The target is the PTS system, glucose subfamily, IIA component, from Eubacteriaceae: MTAQTNRMFKKILKRKDFFSPMEGELMRIDQVEDEVFSTRSMGDGFAIDFNGVDVKAPTDGEVIMAFPTGHAIGIKNDNMEYLIHIGMDTVELEGEGFELCVAQGDRIKQGDVIVKVDKEKILEKGKSLKSPIVFLTGEKIEVLSVGRYVKCMEKNIIKIK
The starting binder, a minibinder of 70 residues and the first template, is: DEIAERLRSMLRATPARRWEHILLIFLRLLEAQTVLDIFREIVRENEGDEGKRRIREMLLRFLEEYVRQQ

Here is the predicted structure of the unmutated complex.
């Protein structure tokens, strides 16, 4: 097995699907109210109207950004870098309603809990739970059934082009 | 230089609750230390806004940790 053939085989074997980090209603990125996300100023992506408790790692990777408030997490792997932003304007909650389970620099595996969310607290404070997931490295995203309710870690939610 | 001046301008024109997005965008365009130095300048300019102190302090902690790990 040559090194070049081995690299090709590794590339195929390292292709893991992007699983839903959240339970909720699947949305296009242009359906969120915040223009920073909906105009793709941070990149293409999708959104979930969050209705769960756990936010889980959609891929293997490394945590490259973790706001101390727990409302936004950046992850990278060999193929992509992406940001999970939980809710709209949730930085204003100053960590209330979020339990950050990871730190910047942590290596994580698909399915690891990265944040626990008290959605009732967030709603009580008048914040939207629509949660953008944006891809920072130039990926184009097709949502594979807008409006579908997905479980956390559900497969086949998006196509990454 | 021009990208750095754009960062200053955007932060000055934008409420603190929105600064997280601006900082994340510019961390892709500038050296992390440059973003931190500019943000420290903006924080000093905004010390009188007591209502947003915690957001400013949280963002500063985030940037300082990000730079430390670079």
């Amino acid at each position: 097995m040559t090194a070049q053939t081995n690299r090709m085989f590794k590339k195929i074997l390292k292709r893991k699907d992007f699983f839903s980090p959240m339970e909720g209603e699947l949305m296009r990125i242009d359906q969120v109210e915040d223009e920073v996300f909906s105009t793709r100023s941070m990149g293409d992506g999708f959104a979930i109207d969050f209705n769960g408790v756990d936010v889980k790692a959609p891929t293997d990777g490394e945590v490259i950004m973790a706001f101390p408030t727990g409302h936004a997490i950046g992850i990278k792997n060999d193929n992509m870098e992406y940001l999970i932003h939980i809710g709209m304007d949730t930085v204003e909650l100053e960590g209330e309603g979020f339990e950050l389970c990871v730190a910047q620099g942590d290596r994580i595996k698909q399915g690891d809990v990265i944040v626990k969310v008290d959605k009732e607290k967030i709603l009580e404070k008048g914040k939207s739970l629509k949660s953008p997931i944006v891809f920072l490295t130039g990926e184009k995203i097709e949502v594979l059934s807008v409006g579908r309710y997905v479980k956390c870690m559900e497969k086949n939610i998006i196509k990454i082009k | 230089d021009e990208i750095a001046e754009r960062l200053r301008s955007m932060l000055r024109a934008t409420p603190a609750r929105r600064w997280e997005h601006i900082l994340l965008i510019f961390l892709r365009l500038l050296e992390a230390q440059t973003v931190l130095d500019i943000f420290r300048e903006i924080v000093r300019e905004n010390e009188g806004d007591e209502g947003k102190r915690r957001i400013r302090e949280m963002l500063l902690r985030f940037l300082e940790e990000y730079v430390r790990q670079q």
Every structure and every change in binding discussed here is computed by a predictive model; none of it is measured in the lab.

Take the binder's Glu20, on helix 2. In the template it hydrogen-bonds to the target's His71 and His85 and lies against Phe67 and Val91. Phe62, on helix 4, rests on Met65, Ala66 and Phe67. Now make two mutations, Glu20→Leu and Phe62→Ile. Does the design gain or lose affinity compared with the template?

Prediction: it loses affinity, by a large margin. The model no longer places the binder confidently, so new contacts cannot be read. A likely factor is that leucine cannot hydrogen-bond to the two histidines, but the mutations come together and the blame cannot be divided.

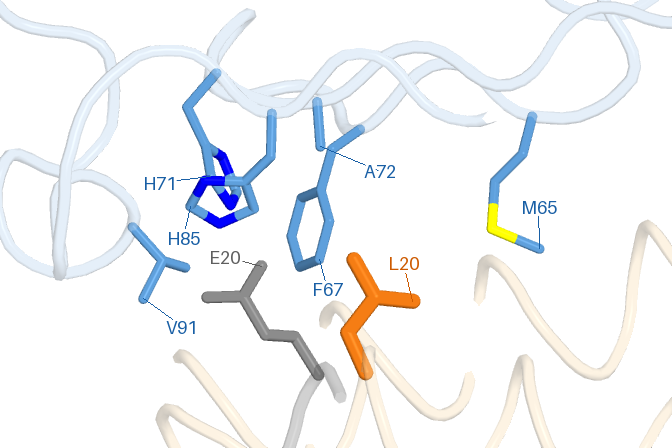
Close-up of the binder's Glu20→Leu near the target's Phe67, His71, His85 and Val91, with the old side chain gray, the new one orange and the target's residues blue. These views use one predicted model apiece and draw its polar contacts as dashes; the text follows the consensus of the predictions, so the two can differ.

Keep Glu20, then, and turn to helix 4. Arg54 forms a salt bridge with the target's Glu94, and Phe62 covers Met65, Ala66 and Phe67. How do Arg54→Gln and Phe62→Tyr, made together, alter the interaction between binder and target?

Prediction: the interaction is greatly diminished. Gln54 still touches Glu94 but, being uncharged, has no salt bridge to offer, which may be part of the cost. Tyr62 meets Met65, Phe67 and Pro68. Which mutation does the harm is not settled here.

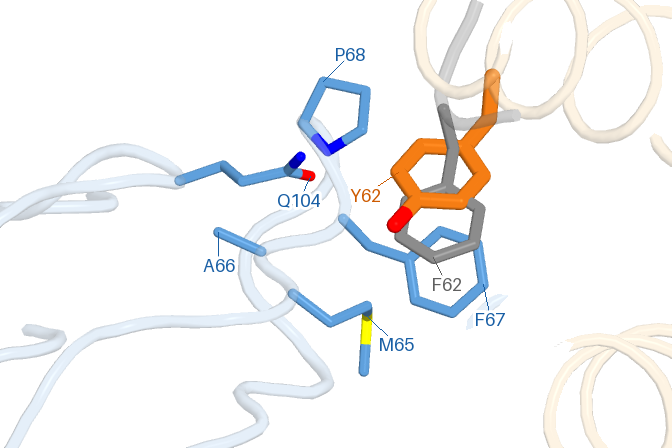
Close-up of the binder's Phe62→Tyr beside the target's Met65, Ala66, Phe67 and Pro68.

Back on helix 2, Arg18 forms salt bridges with the target's Asp34 and Asp89, while Glu20 bonds to His71 and His85 as before. Suppose Arg18→Trp and Glu20→Ser are introduced. Does this variant still hold onto the target as well as the template does?

Prediction: no, it holds on far less well, and no trustworthy placement emerges. Tryptophan has no charge to offer two aspartates, and serine is much shorter than glutamate; either change could plausibly hurt, and the pair does not tell us which matters more.

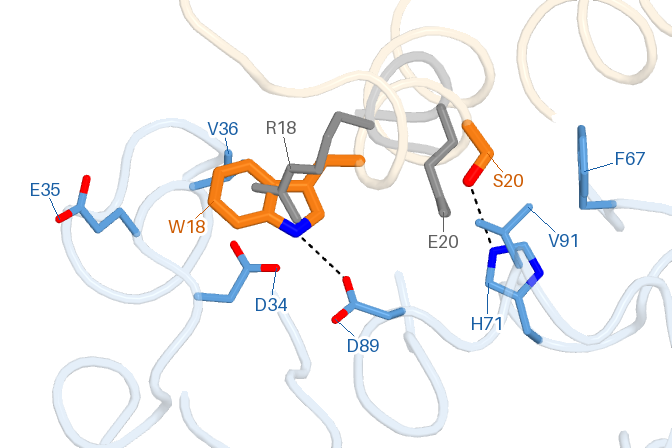
Close-up of the binder's Arg18→Trp and Glu20→Ser near the target's Asp34, Asp89, His71 and Val91.

Consider the two ends of the contact surface. Arg17 on helix 2 lies against the target's Glu92, and Tyr66 on helix 4 lies against Met65. Should Arg17→His with Tyr66→Thr go into the affinity-maturation round?

Prediction: no; the pair seems to undermine binding severely. His17 keeps its contact with Glu92, but Thr66 leaves Met65 and only grazes Gln104. Losing a large aromatic surface is the likelier problem, though the two mutations are not tested apart.

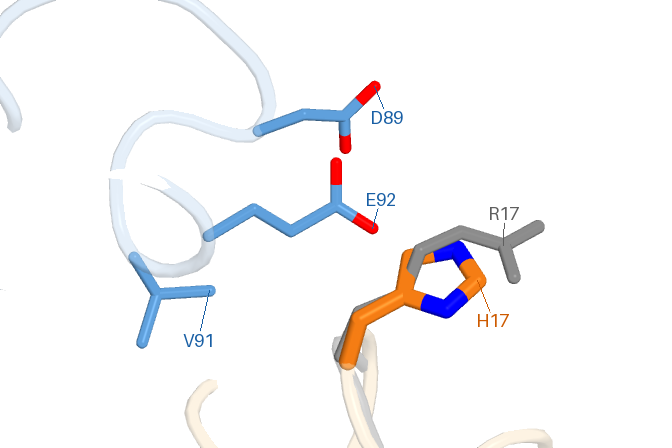
Close-up of the binder's Arg17→His near the target's Asp89, Val91 and Glu92.

What if position 17 loses its side chain altogether? Arg17→Gly removes the group that touches Glu92. Alongside it comes His21→Lys, at a helix 2 position where histidine sits on the target's Val36, Phe37 and His85. Does the variant gain or lose affinity against the template?

Prediction: neither; affinity is about conserved. Gly17 makes only slight contact with Val91 and Glu92, while Lys21 keeps Val36 and Phe37 and adds salt bridges with Asp34 and Asp89. A positive charge suits those aspartates, and may offset what is lost nearby.

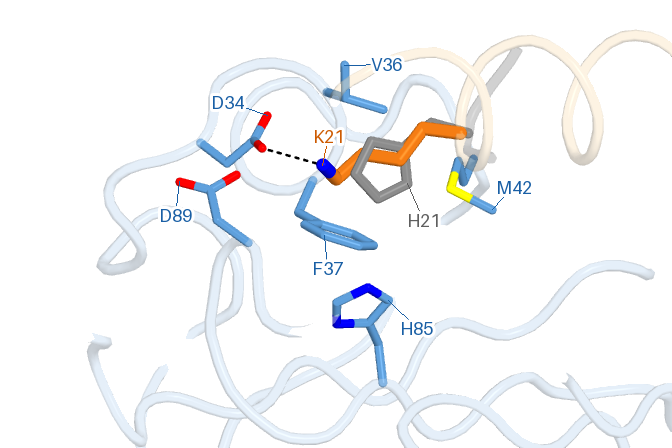
Close-up of the binder's His21→Lys near the target's Asp34, Val36, Phe37, His85 and Asp89.

The template still has Arg17 against Glu92. On helix 4, its Glu65 lies against the target's Gln104. How do Arg17→Lys and Glu65→Tyr alter the interaction?

Prediction: it is greatly diminished. Yet Lys17 still touches Glu92, and Tyr65 stays on Gln104 and even hydrogen-bonds to its backbone. Elsewhere, Arg28 loses its salt bridge with the target's Glu81. The local contacts at the mutated positions do not explain so large a loss.

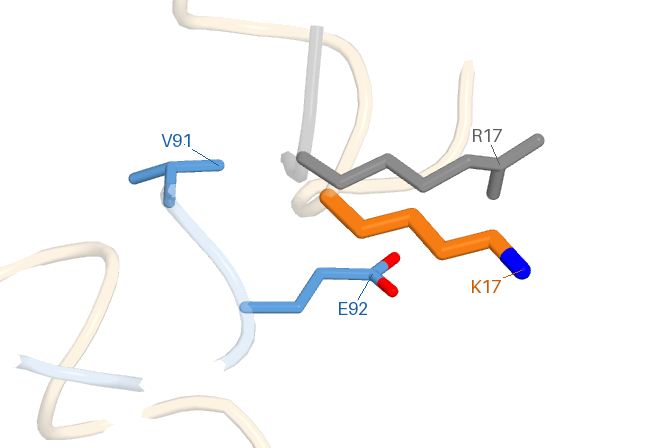
Close-up of the binder's Arg17→Lys beside the target's Val91 and Glu92.

Now two neighbors on helix 4. Met58 spreads over the target's Phe67, Pro68 and Thr69, and Leu59 rests on Phe67. With Met58→Ala and Leu59→Phe, does the variant hold onto the target as well as before?

Prediction: no, it holds on far less well. Ala58 scarcely reaches Pro68 and Thr69, while Phe59 keeps Phe67 and adds Val91. Alanine's small size probably leaves part of the surface uncovered, although the bulkier Phe59 may also contribute.

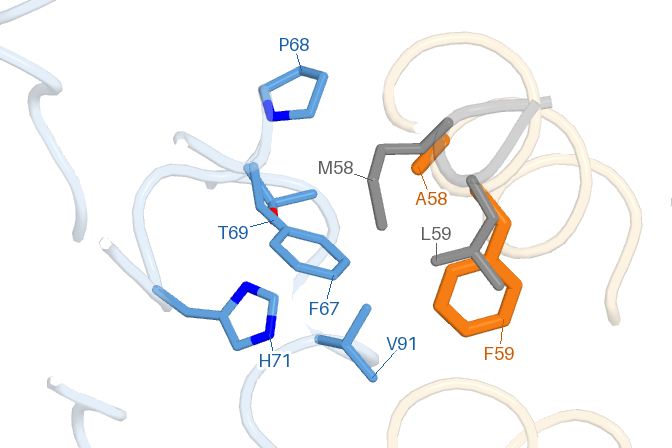
Close-up of the binder's Met58→Ala and Leu59→Phe around the target's Phe67, Pro68, Thr69 and Val91.

Try a larger side chain at 58 instead. Met58→Ile replaces the residue lying on Phe67, Pro68 and Thr69, and Arg17→Lys again changes the one touching Glu92. Should this pair go into the affinity-maturation round?

Prediction: optional; binding seems about unaffected. Ile58 covers Pro68, Thr69 and Glu94, and Lys17 makes only light contact with Glu92. Isoleucine is still a sizable greasy side chain, which may be why it serves here. The result also makes Arg17→Lys a less likely culprit in the earlier pairing with Glu65→Tyr.

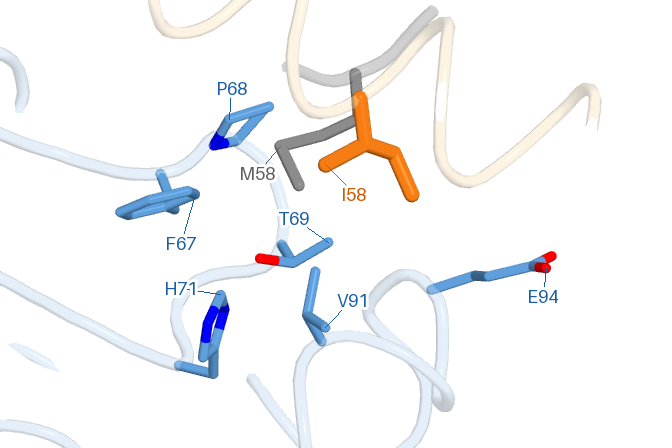
Close-up of the binder's Met58→Ile near the target's Phe67, Pro68, Thr69 and Glu94.

Can one positive residue stand in for another? In the template, Arg28 on helix 2 forms a salt bridge with the target's Glu81, and Leu59 sits on Phe67. Make Arg28→Lys and Leu59→Asn. Is affinity gained or lost compared with the template?

Prediction: it is lost, by a large margin. Lys28 keeps the salt bridge with Glu81, whereas Asn59 hardly meets Phe67. A polar side chain is a poor partner for phenylalanine, so position 59 is the natural suspect, without being proven so.

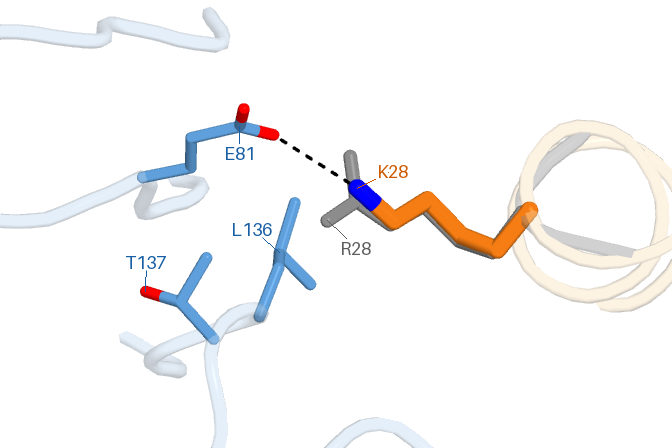
Close-up of the binder's Arg28→Lys near the target's Glu81, Leu136 and Thr137.

Next comes Ile25 on helix 2, which lies against the target's Met42. It becomes aspartate, Ile25→Asp, while Arg17, beside Glu92, becomes tyrosine, Arg17→Tyr. How does this alter the interaction?

Prediction: it is greatly diminished, and the binder's placement is too uncertain to read contacts from. An acid facing a methionine is a likely liability, but Arg17→Tyr changes at the same time.

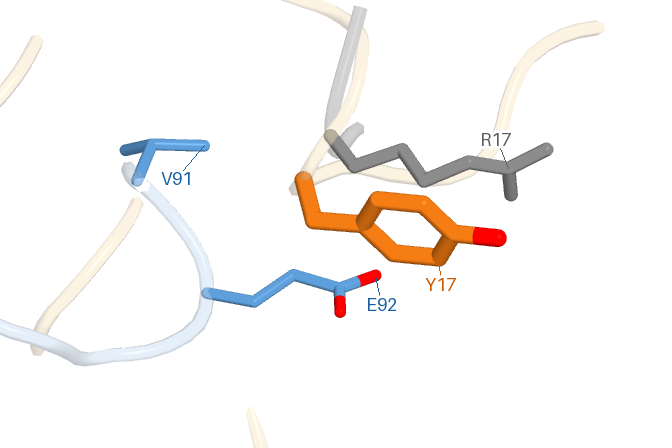
Close-up of the binder's Arg17→Tyr near the target's Val91 and Glu92.

What about residues that touch nothing? Asp49 and Gly51 lie in a binder loop, and neither has a steady contact with the target. Given Asp49→Asn and Gly51→Ala, does the variant still hold on as well as the template?

Prediction: yes, and even better. The new residues make no steady contact either, so the contacts offer no explanation. Both mutations are carried forward, and this design becomes the template.

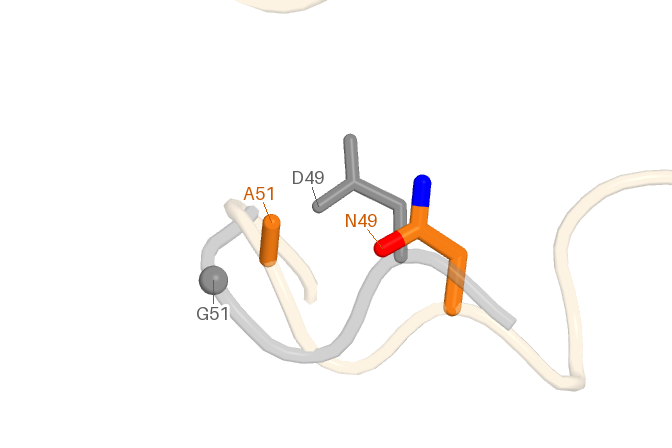
Close-up of the binder's Asp49→Asn and Gly51→Ala in a loop with no target residue close enough to draw.

In this new template, Arg28 still pairs with the target's Glu81, and Phe62 rests on Met65 and Phe67. Should Arg28→Ile and Phe62→Tyr go into the affinity-maturation round together?

Prediction: yes; the pair seems to boost binding. The binder shifts on the target. Ile28 settles against Met65, Gly74, Leu83 and Leu136, and Tyr62 meets Phe67, Pro68, Thr69 and Glu94, with a hydrogen bond to Glu94. A greasy side chain suits that largely nonpolar patch, which may outweigh the lost salt bridge. Both mutations join the template.

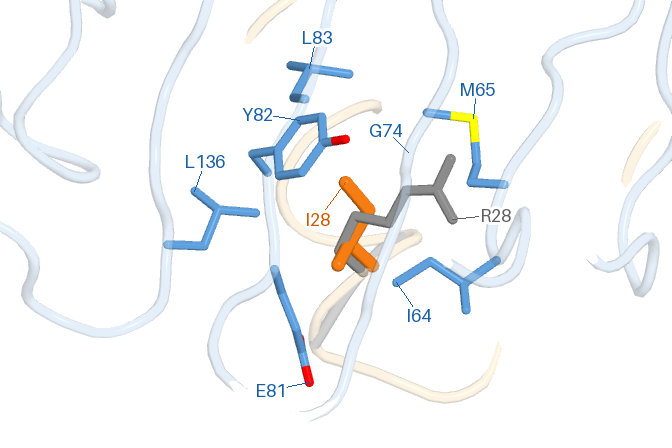
Close-up of the binder's Arg28→Ile, with the old binder laid onto the new pose, near the target's Met65, Gly74, Glu81, Leu83 and Leu136.

In the shifted template, His21 hydrogen-bonds to the target's Asp34 and His85 and also touches Val36 and Phe37. Glu65 lies against Pro68. With His21→Phe and Glu65→Asp, does the variant gain or lose affinity?

Prediction: it loses affinity, plainly though not drastically. Phe21 covers Val36, Phe37, Leu83 and Val134 but cannot replace the side chain's hydrogen bonds; that is a reasonable explanation. The shorter Asp65 has no steady contact, so it may share the blame.

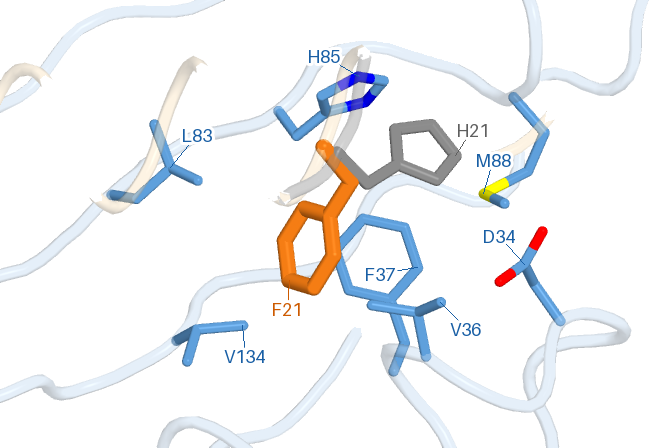
Close-up of the binder's His21→Phe near the target's Asp34, Val36, Phe37, Leu83, His85 and Val134.

Leu24, on helix 2, is buried against the target's Met65, Phe67 and Ala72. Met58 now touches Val91, Glu92 and Glu94. How do Leu24→Gln and Met58→Gln alter the interaction?

Prediction: it is greatly diminished. Gln24 keeps all three of leucine's contacts and gains hydrogen bonds to His71 and His85, while Gln58 retains only Glu94, with a hydrogen bond. Extra hydrogen bonds evidently do not rescue this pair; placing polar groups among greasy neighbors may cost more than they return.

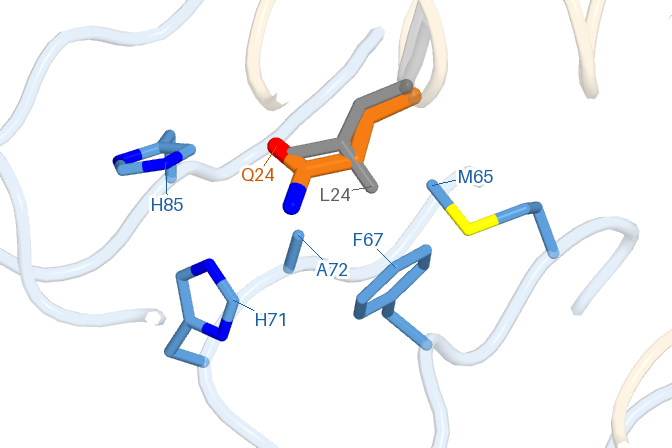
Close-up of the binder's Leu24→Gln near the target's Met65, Phe67, His71, Ala72 and His85.

Leu27 on helix 2 rests on the target's Met65 and Phe67, and Leu29 only brushes Met42. After Leu27→Val and Leu29→Arg, does the variant hold on as well as before?

Prediction: yes, just about as well. Val27 has only a faint contact with Met65, as a smaller side chain might, while Arg29 gains a hydrogen bond to the backbone of Leu136. The gain may balance the loss, but the template stays as it is.

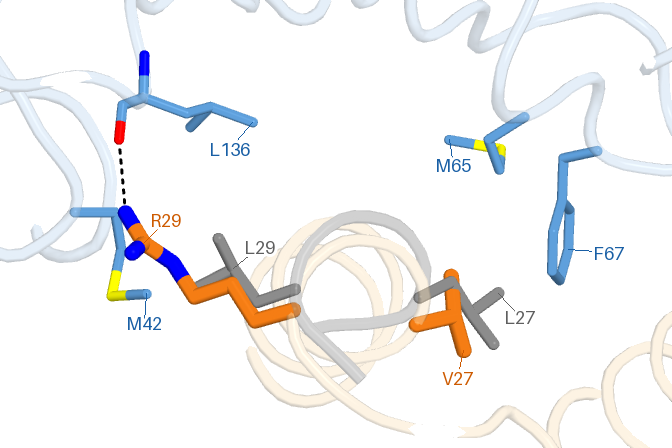
Close-up of the binder's Leu27→Val and Leu29→Arg near the target's Met42, Met65, Phe67 and Leu136.

Two lightly engaged helix 4 residues come next: Leu63, which just reaches the target's Phe67, and Gln69, which just reaches Pro68. Do Leu63→Met and Gln69→Lys belong in the affinity-maturation round?

Prediction: optional; binding seems about unaffected. Met63 sits more firmly on Phe67, and Lys69 has no steady contact. Swapping one greasy side chain for another at the edge appears to change little, and neither mutation is carried forward.

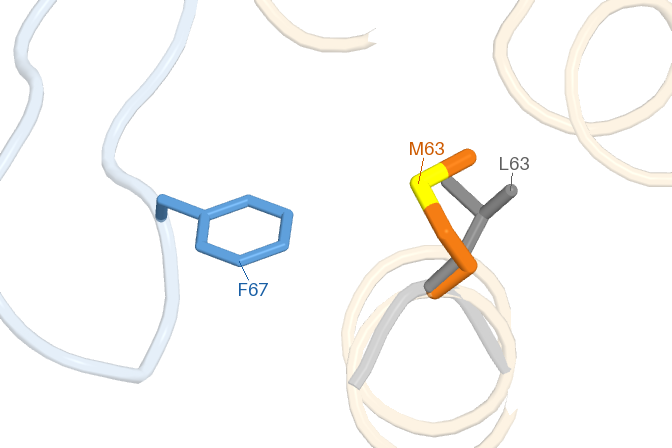
Close-up of the binder's Leu63→Met beside the target's Phe67.

Return to Leu24, against Met65, Phe67 and Ala72, and trim it with Leu24→Val. At the same time, make Lys52→Gln in the loop, where lysine has no steady contact in this template. Is affinity gained or lost?

Prediction: it is gained. Val24 keeps all three neighbors and adds Leu83; Gln52 still touches nothing steadily. Valine remains nonpolar, so it fits these surroundings, but Lys52→Gln cannot be ruled out as a contributor. Both mutations enter the template.

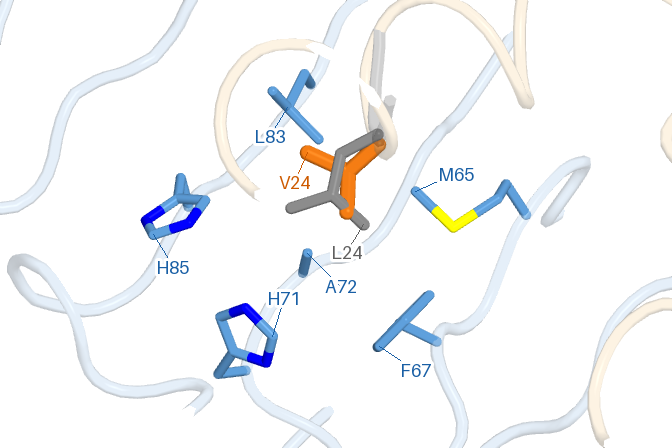
Close-up of the binder's Leu24→Val near the target's Met65, Phe67, Ala72 and Leu83.

The template's Ile28 touches the target's Ile64, Met65, Gly74, Leu83 and Leu136. Its Tyr62 covers Phe67, Pro68 and Thr69 and hydrogen-bonds to Glu94. What do Ile28→Val and Tyr62→Ser do to the interaction?

Prediction: they plainly diminish it. Val28 loses Gly74 and Leu83, and Ser62 keeps only Phe67. Both replacements are smaller and cover less of the target, which probably matters, though their shares cannot be separated.

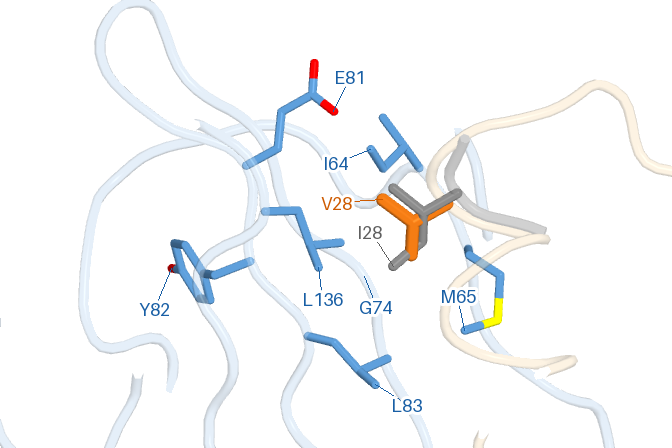
Close-up of the binder's Ile28→Val near the target's Ile64, Met65, Gly74, Leu83 and Leu136.

Finally, go larger at 28. Ile28→Tyr replaces the side chain in that same greasy patch, and His21→Phe replaces the one that hydrogen-bonds to Asp34 and to the backbone of Asp89. Does this variant hold on as well as the template?

Prediction: no, it holds on less well, by a plain margin. The binder shifts again. Tyr28 hydrogen-bonds to Glu81 but otherwise keeps only Leu136, and Phe21 touches Val36, Phe37, Met42 and His85. Losing most of isoleucine's nonpolar contacts is a likely factor, with the loss of His21's hydrogen bonds another.

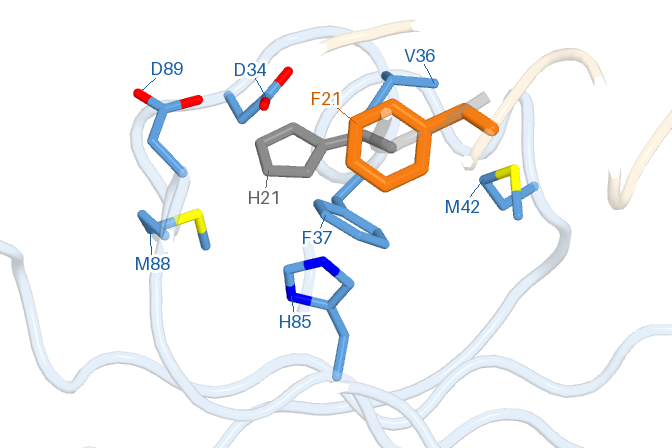
Close-up of the binder's His21→Phe near the target's Asp34, Val36, Phe37, Met42, His85 and Asp89.

The best design overall is therefore the template that entered this last comparison. It carries Leu24→Val, Arg28→Ile, Asp49→Asn, Gly51→Ala, Lys52→Gln and Phe62→Tyr, and its predicted binding is far better than the starting binder's: DEIAERLRSMLRATPARRWEHILVIFLILLEAQTVLDIFREIVRENEGNEAQRRIREMLLRYLEEYVRQQ

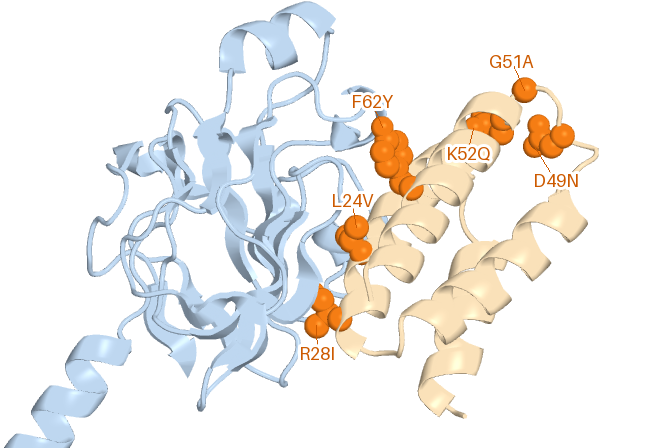
The whole final complex, with the target pale blue, the binder pale orange and the side chains that differ from the start shown as orange spheres.

So what does this target want from a binder? The predictions favor a greasy core on helix 2: valine at 24 and isoleucine at 28, facing Met65, Phe67, Leu83 and Leu136. Glutamine at 24, and valine or tyrosine at 28, all appear in weaker designs, each with a partner mutation. Around that core, polar partners matter. Glu20 is best kept for His71 and His85, since both designs that replace it fare far worse. Arg18 suits Asp34, and His21 suits Asp34 and Asp89; lysine at 21 is tolerated in one pairing, whereas phenylalanine accompanies a loss twice.

On helix 4, position 58 favors a sizable nonpolar side chain, methionine or isoleucine, over alanine or glutamine. Leu59 is best left alone, and Tyr66 is safer kept aromatic. Tyrosine at 62 works alongside Ile28, but not in the earlier design with Arg54→Gln, so its value may depend on its surroundings. Arg61 offers a positive charge to Glu94. Position 17 looks permissive, and the loop at 49 to 52 can matter without touching the target, for reasons the contacts do not show. Above all, avoid putting polar or acidic groups into the greasy core, or shrinking the side chains that cover it, unless the nonpolar contacts survive, as they do with valine at 24.